Engineer: The target is a Paramecium DNA/RNA-binding protein with an Alba-like domain: MKIHKKAAFNEIFVKHDAHINRYIKRIIQLFEEGIQTVLIHGLSASIEKCVRIALQIIDQYCGITYKIKTSSQDNKSGIHIELKKQLLI

The starting minibinder has 69 residues: MSEEEEFNKENFDKVVAHLRRFQARKGSGSGFRPISEEEVKRIKENAEDSEELLEGLLKLIRKAFSASQ

This is the structural model for those sequences.
């Protein structure tokens, strides 16, 4: 019954002090499970890691498209990166 | 509170470095526009708060990720 992974099914909330490899592995797992869109969220200092994660995913897969937006939330700036893996087949 | 909750110029510099490495790896005619050193310096010098710094970074990111223009 319990989900083995953190389970906002396609949303990744990045902590500034966490290693990016776990988020990258999570995103790869989601894409391999057939999810085509992943959202990466980060506030303040986490923004750098969000960009690093996105760049590594884009480098690893062919055909990733992206959309980037910013937000303000309780006096903190945030970034929201949508990565979409195209099913070309 | 340290710098944990505020996007700062050190974070900005690290992201720009990542973007430059990404462009170097992709390099060959994928439609990317190069990141100008002068634009980076202007953004850092002109930004008065973290929101302006982040706005400038987003402009640079869009150039790094653009498939065409």
């Amino acid at each position: 019954m319990k989900i083995h992974k953190k389970a906002a099914f396609n949303e990744i909330f990045v902590k500034h002090d966490a290693h990016i490899n776990r988020y990258i592995k999570r995103i790869i797992q989601l894409f391999e499970e057939g999810i085509q869109t992943v959202l990466i969220h980060g506030l303040s200092a986490s923004i750098e890691k969000c960009v690093r994660i996105a760049l590594q995913i884009i480098d690893q897969y062919c055909g990733i498209t992206y959309k980037i937006k910013t937000s303000s939330q309780d006096n903190k700036s945030g970034i929201h990166i949508e990565l979409k893996k195209q099913l070309l087949i | 509170m340290s710098e944990e909750e505020e996007f700062n110029k050190e974070n900005f510099d690290k992201v720009v470095a990542h973007l430059r490495r990404f462009q170097a790896r992709k390099g060959s005619g994928s439609g990317f526009r190069p990141i100008s050193e002068e634009e980076v310096k202007r953004i850092k010098e002109n930004a008065e708060d973290s929101e302006e710094l982040l706005e400038g970074l987003l402009k640079l990111i869009r150039k790094a990720f653009s498939a065409s223009q």

Where does it sit?

Analyst: Its first and third helices lie against a target helix, from I47 to D59, and neighboring strands carrying Y66, I68, T70 and S77. All structures and binding effects here come from computation, not measurement.

Engineer: Does the binder mutation R25K leave binding unchanged?

Analyst: Yes, it is predicted to be about the same. Both positive side chains form a salt bridge from helix 1 to target D59. The starting design remains the reference.

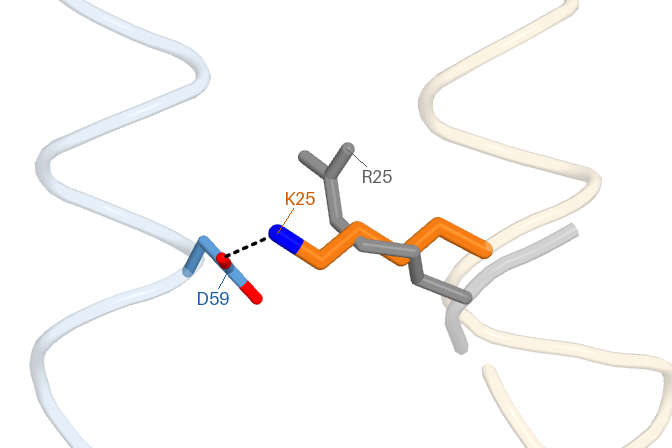
R25K beside target D59, with the old side chain gray, the new one orange and target residues blue. Each close-up shows one of several predicted models, with close polar atoms joined by dashes; the text counts only contacts that most of the models share.

Engineer: Would you expect K14Y to loosen the hold?

Analyst: Yes, the predicted hold loosens, so K14 stays. The helix 1 lysine rests against target E48, a good match in charge. The tyrosine candidate has no reliable placement, leaving the cause uncertain.

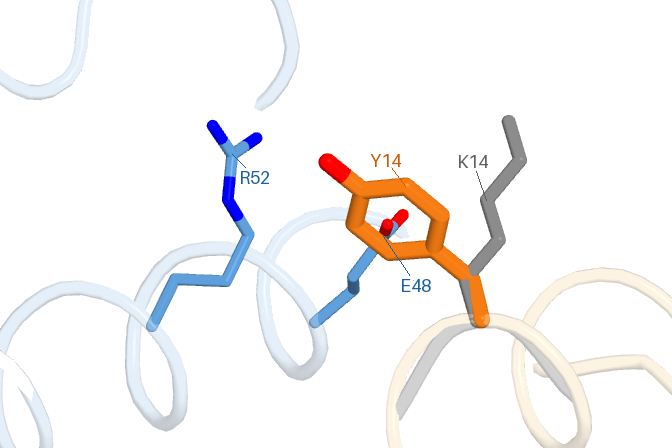
K14Y near target E48 and R52, with the variant laid onto the earlier pose.

Engineer: With H18L and F65M, would the binder hold more firmly?

Analyst: Yes, more firmly in the prediction, making this the reference. In helix 1, L18 gives up histidine's hydrogen bond to target R52 but still packs against it. In helix 3, M65 keeps target L55 and Y66 but loses I58. These contacts don't explain the gain, and neither mutation is isolated.

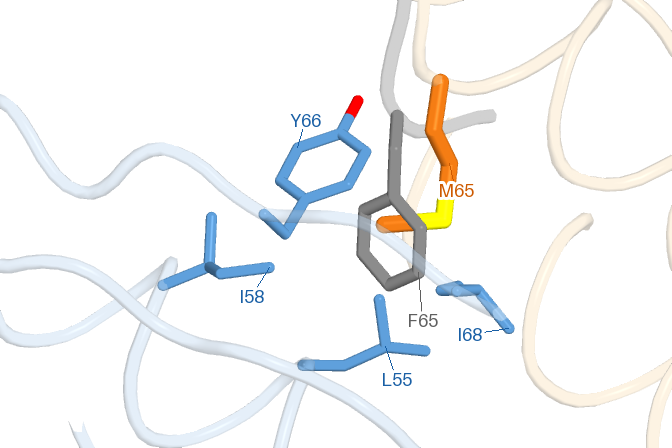
F65M among target L55, I58, Y66 and I68.

Engineer: Should L58K raise or lower binding?

Analyst: Raise it, by prediction, and it is carried forward. Like leucine, this helix 3 lysine packs against target I68 and T70, while binder R62 gains a hydrogen bond to the I68 backbone and two backbone hydrogen bonds elsewhere disappear. Lysine's long stem and polar tip may suit this partly polar strand.

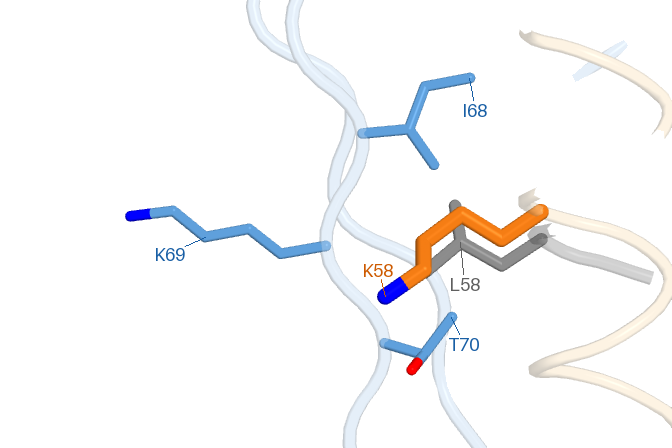
L58K beside target I68, K69 and T70.

Engineer: Is F22I bad news?

Analyst: Yes, predicted binding suffers, so F22 stays. The helix 1 ring lies on target L55 and D59, whereas isoleucine meets L55, I58 and Y66. The binder shifts, losing contacts with target I47, V51 and S72, which suggests the ring helps seat it.

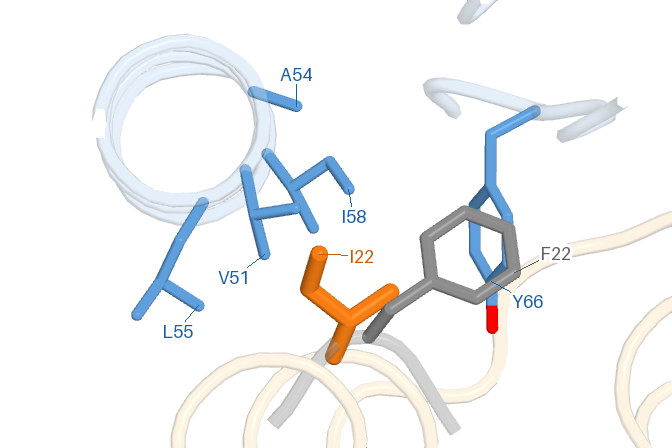
F22I near target L55, I58 and Y66, with the old binder laid onto the new pose.

Engineer: Is R25K with L54H an improvement on the reference?

Analyst: No, it is a large predicted step backward, and is dropped. K25 still pairs with target D59. In helix 3, H54 keeps target T70 and S77 but loses leucine's contacts with I47 and G78. The pose moves, breaking binder K26's salt bridge to D59. Since R25K alone is neutral earlier, suspicion falls on the more polar histidine.

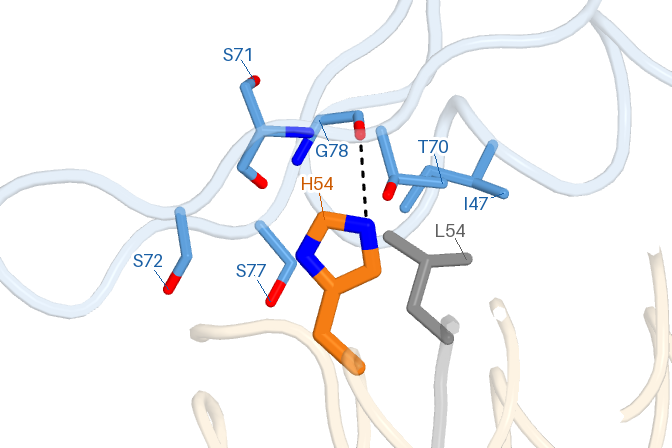
L54H near target I47, T70, S77 and G78.

Engineer: Does V15T leave binding as it is?

Analyst: Yes, roughly, as modelled, and the reference stands. Valine in helix 1 packs against target E48 and V51, while the similarly sized threonine only grazes them. The pose shifts, apparently at little cost.

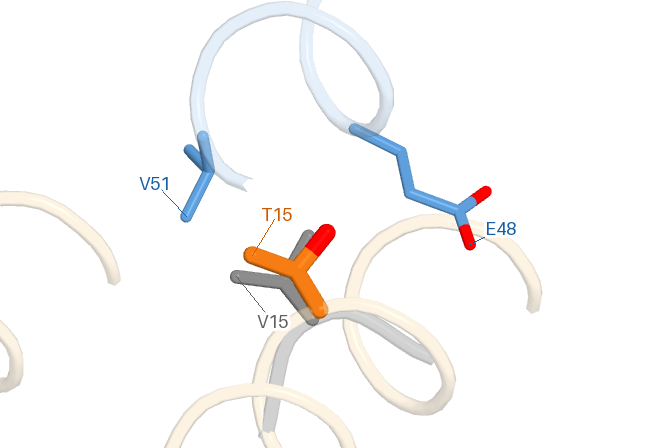
V15T beside target E48 and V51.

Engineer: Would N11R with K26N loosen the grip?

Analyst: Yes, a looser grip is expected, so neither is kept. Both lie in helix 1. R11 forms a salt bridge to target E48 where asparagine has no steady contact, but N26 trades lysine's bridge to target D59 for contact with Y66. The binder moves and loses contacts with target S44 and I47. The new bridge may not repay these losses.

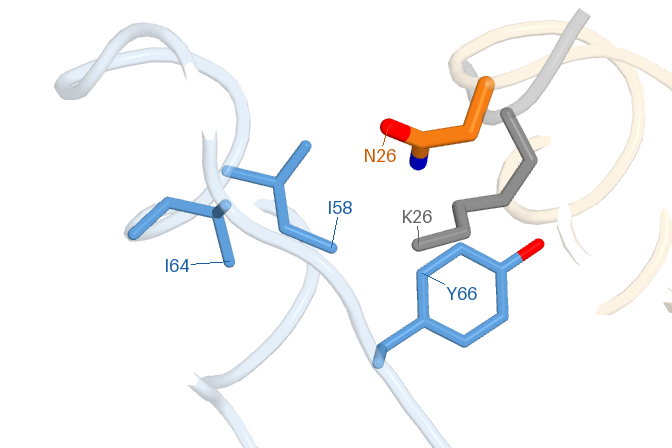
K26N near target I58, I64 and Y66, with the old binder laid onto the new pose.

Engineer: Would E6S give a firmer hold?

Analyst: No, the computed hold is about as firm, and E6 stays. This loop glutamate only brushes target N75, and serine merely brushes S44 and N75.

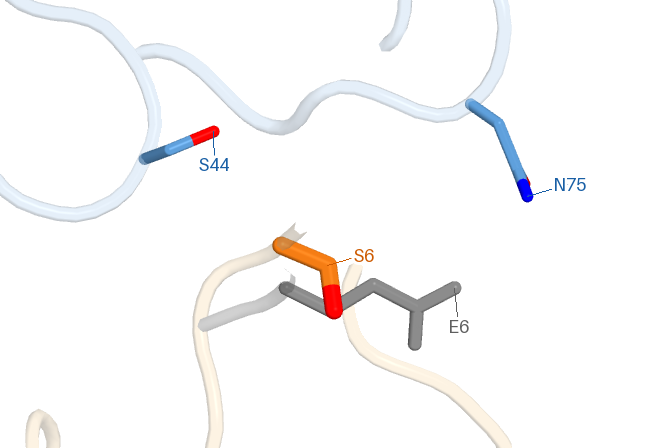
E6S near target S44 and N75.

Engineer: Which way would F7L, V15A, R25N and E51G together move binding?

Analyst: Far down, the prediction says, so all are dropped. In the reference, loop residue F7 meets target I47, V15 meets E48 and V51, R25 pairs with D59, and helix 3's E51 touches S72. Shrinking all four may remove too much support, but the candidate cannot be placed with confidence and no single mutation can be blamed.

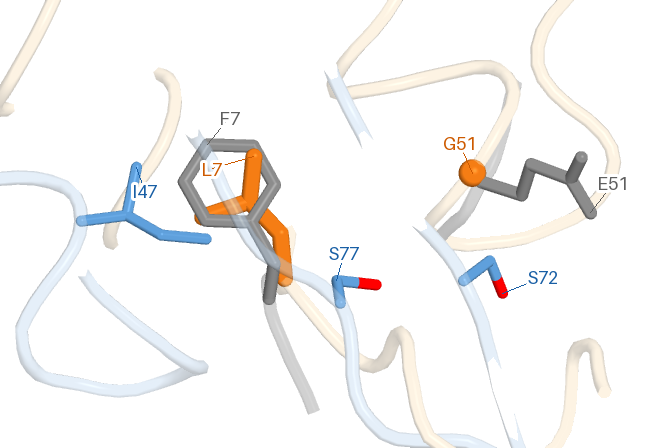
F7L and E51G near target I47, S72 and S77, with the variant laid onto the earlier pose.

Engineer: Is E6Q with R25Q bad news?

Analyst: No, it is predicted to be neutral, and the reference holds. Q6 remains peripheral, skimming target S44 and N75. Q25 loses the salt bridge to target D59, so that bridge from position 25 looks dispensable.

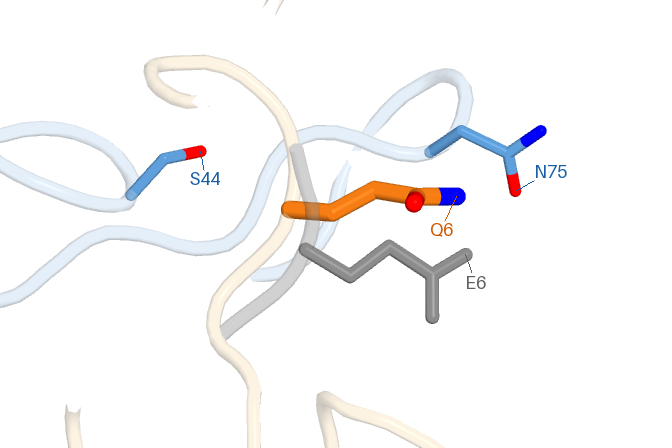
E6Q near target S44 and N75.

Engineer: Do N11W, V15T, S28P and R62E together improve on the reference?

Analyst: Yes, a predicted improvement, and all four carry forward. Unlike asparagine, W11 spreads across target S44, I47 and S77. T15 keeps target V51 but not E48, and loop position 28 has no steady contact either way. In helix 3, E62 loses arginine's hydrogen bond to the target I68 backbone, but binder K58 takes it up. Binder Q69 also gains one to the target I64 backbone. The tryptophan's broad surface is a plausible contributor, though it isn't tried alone.

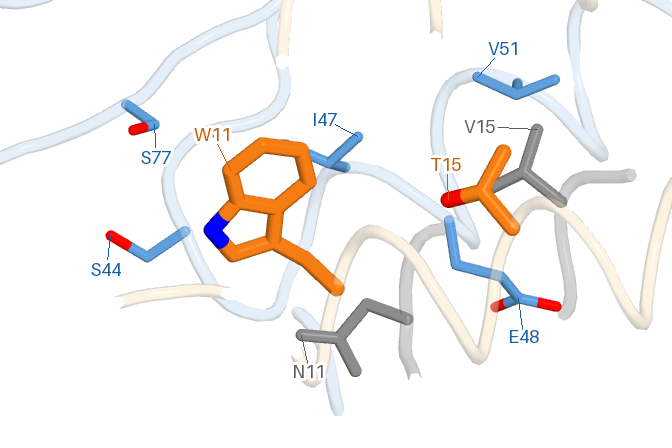
V15T and N11W beside target S44, I47, E48, V51 and S77.

Engineer: Do L18Q, L19V, M65I and S66W leave binding unchanged?

Analyst: No, predicted binding goes down, and none is kept. Q18 hydrogen-bonds to target E48 but gives up leucine's packing on V51 and L55, while position 19 stays marginal. I65 loses target A54 and I58, and its neighbor W66 replaces a hydrogen bond to target Y66 with packing. Poorer hydrophobic coverage may be responsible.

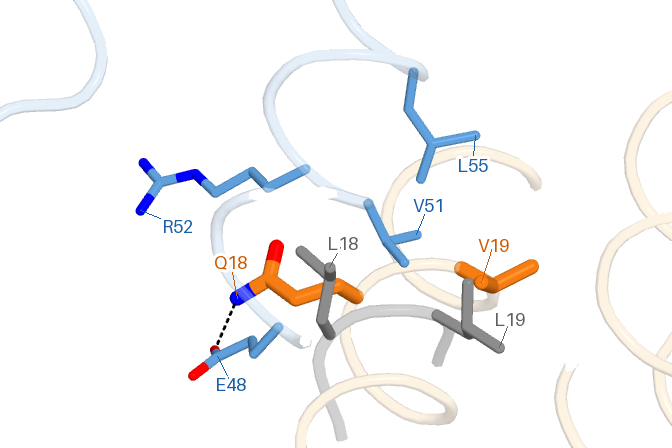
L18Q and L19V near target E48, V51, R52 and L55.

Engineer: Would you expect Q69H to weaken the hold?

Analyst: Yes, it weakens in the model, so Q69 stays. This glutamine, in the binder's tail, hydrogen-bonds to the target I64 backbone and rests on Y66. Histidine only grazes Y66, perhaps because its ring lacks glutamine's flexible reach.

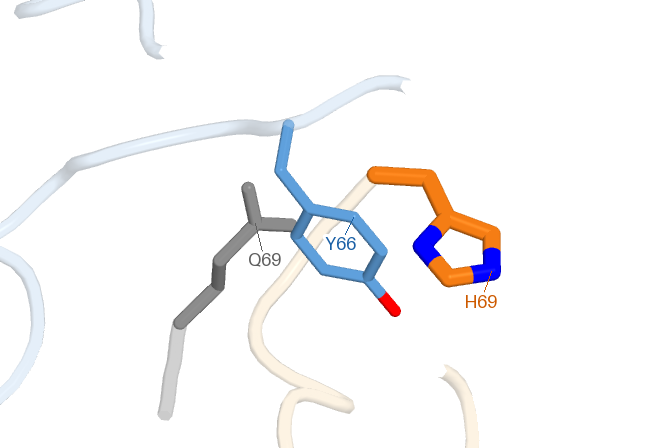
Q69H near target Y66, with the old binder laid onto the new pose.

Engineer: Would the binder hold more firmly with M65F?

Analyst: Yes, a firmer hold is predicted, and this becomes the reference. The restored phenylalanine keeps methionine's contacts with target A54, L55, I58 and Y66 and adds I68 and I81, seemingly filling the hydrophobic pocket between helix and strands more fully. That hints that H18L drives the earlier paired gain, although the surrounding sequence now differs.

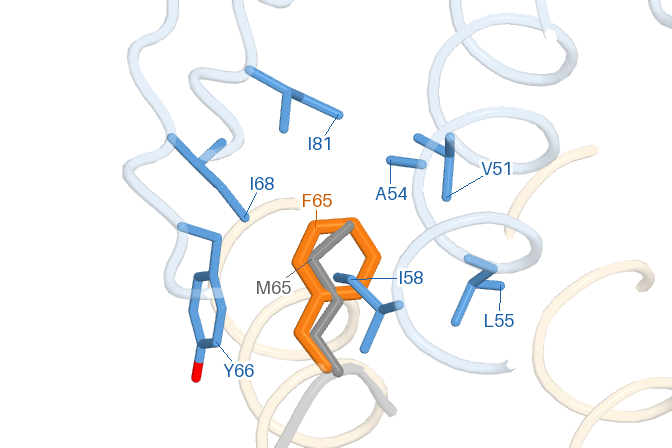
M65F among target A54, L55, I58, Y66, I68 and I81.

Engineer: Should L18K, L57V, S68K and Q69N raise or lower binding?

Analyst: Lower it sharply, by prediction, so the reference stands. K18 abandons leucine's packing on target E48, V51, R52 and L55 and puts a positive charge near R52. In helix 3, V57 and K68 lose only faint contacts, while the shorter N69 misses the target I64 backbone. Repulsion, lost packing and the missing hydrogen bond could all contribute.

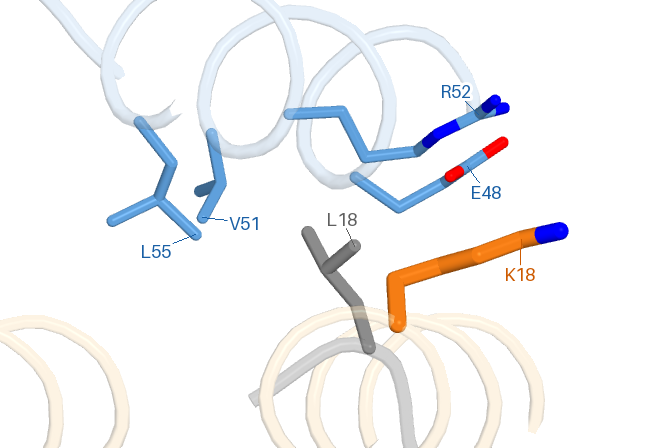
L18K near target E48, V51, R52 and L55.

Engineer: Is K26V bad news?

Analyst: Yes, predicted binding suffers badly, and K26 stays. Valine touches target Y66 but cannot form the salt bridge to D59. The binder shifts, and W11 leaves target S44, I47 and S77. Binder R25 picks up D59 without rescuing the candidate, so the bridge from position 26 probably helps set the pose.

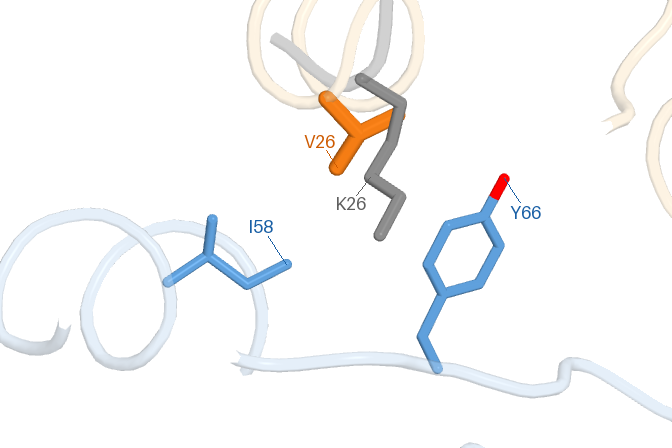
K26V near target I58 and Y66, with the old binder laid onto the new pose.

Engineer: Which design is best overall?

Analyst: The M65F candidate, predicted to bind far better than the start, with a confidently modelled interface. It differs from the start by N11W, V15T, H18L, S28P, L58K and R62E: MSEEEEFNKEWFDKTVALLRRFQARKGPGSGFRPISEEEVKRIKENAEDSEELLEGLKKLIEKAFSASQ

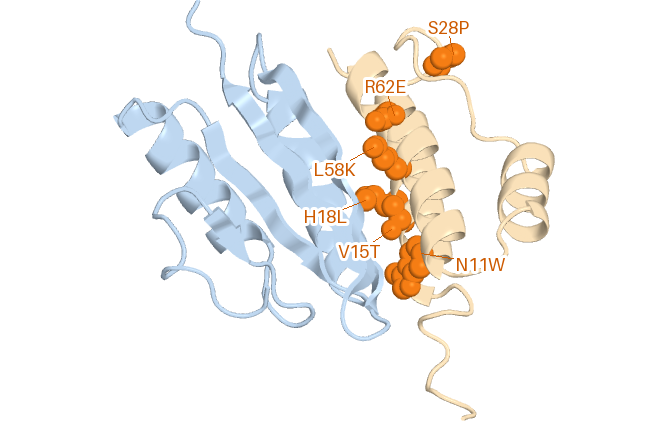
The final complex, with the target pale blue, the binder pale orange and side chains that differ from the start as orange spheres.

Engineer: What does this target want from a binder?

Analyst: The predictions favor a hydrophobic center with polar anchors around it. Binder F65 fills the pocket, L18 and F22 cover the target helix around L55, and L54 lies on the strands. W11 covers target I47, though the support for it comes from combined mutations. Around these, the models favor K26 pairing with target D59, K14 beside E48, and long side chains, K58 and Q69, reaching the backbone of target I68 and I64. Binder positions 6, 15 and 25 tolerate the modest swaps tried.

They argue against losing the lysine at 26, replacing the ring at 22 with isoleucine, or putting tyrosine at 14 or histidine at 69. Less directly, they discourage histidine at 54 and polar side chains at 18, especially a positive charge facing target R52.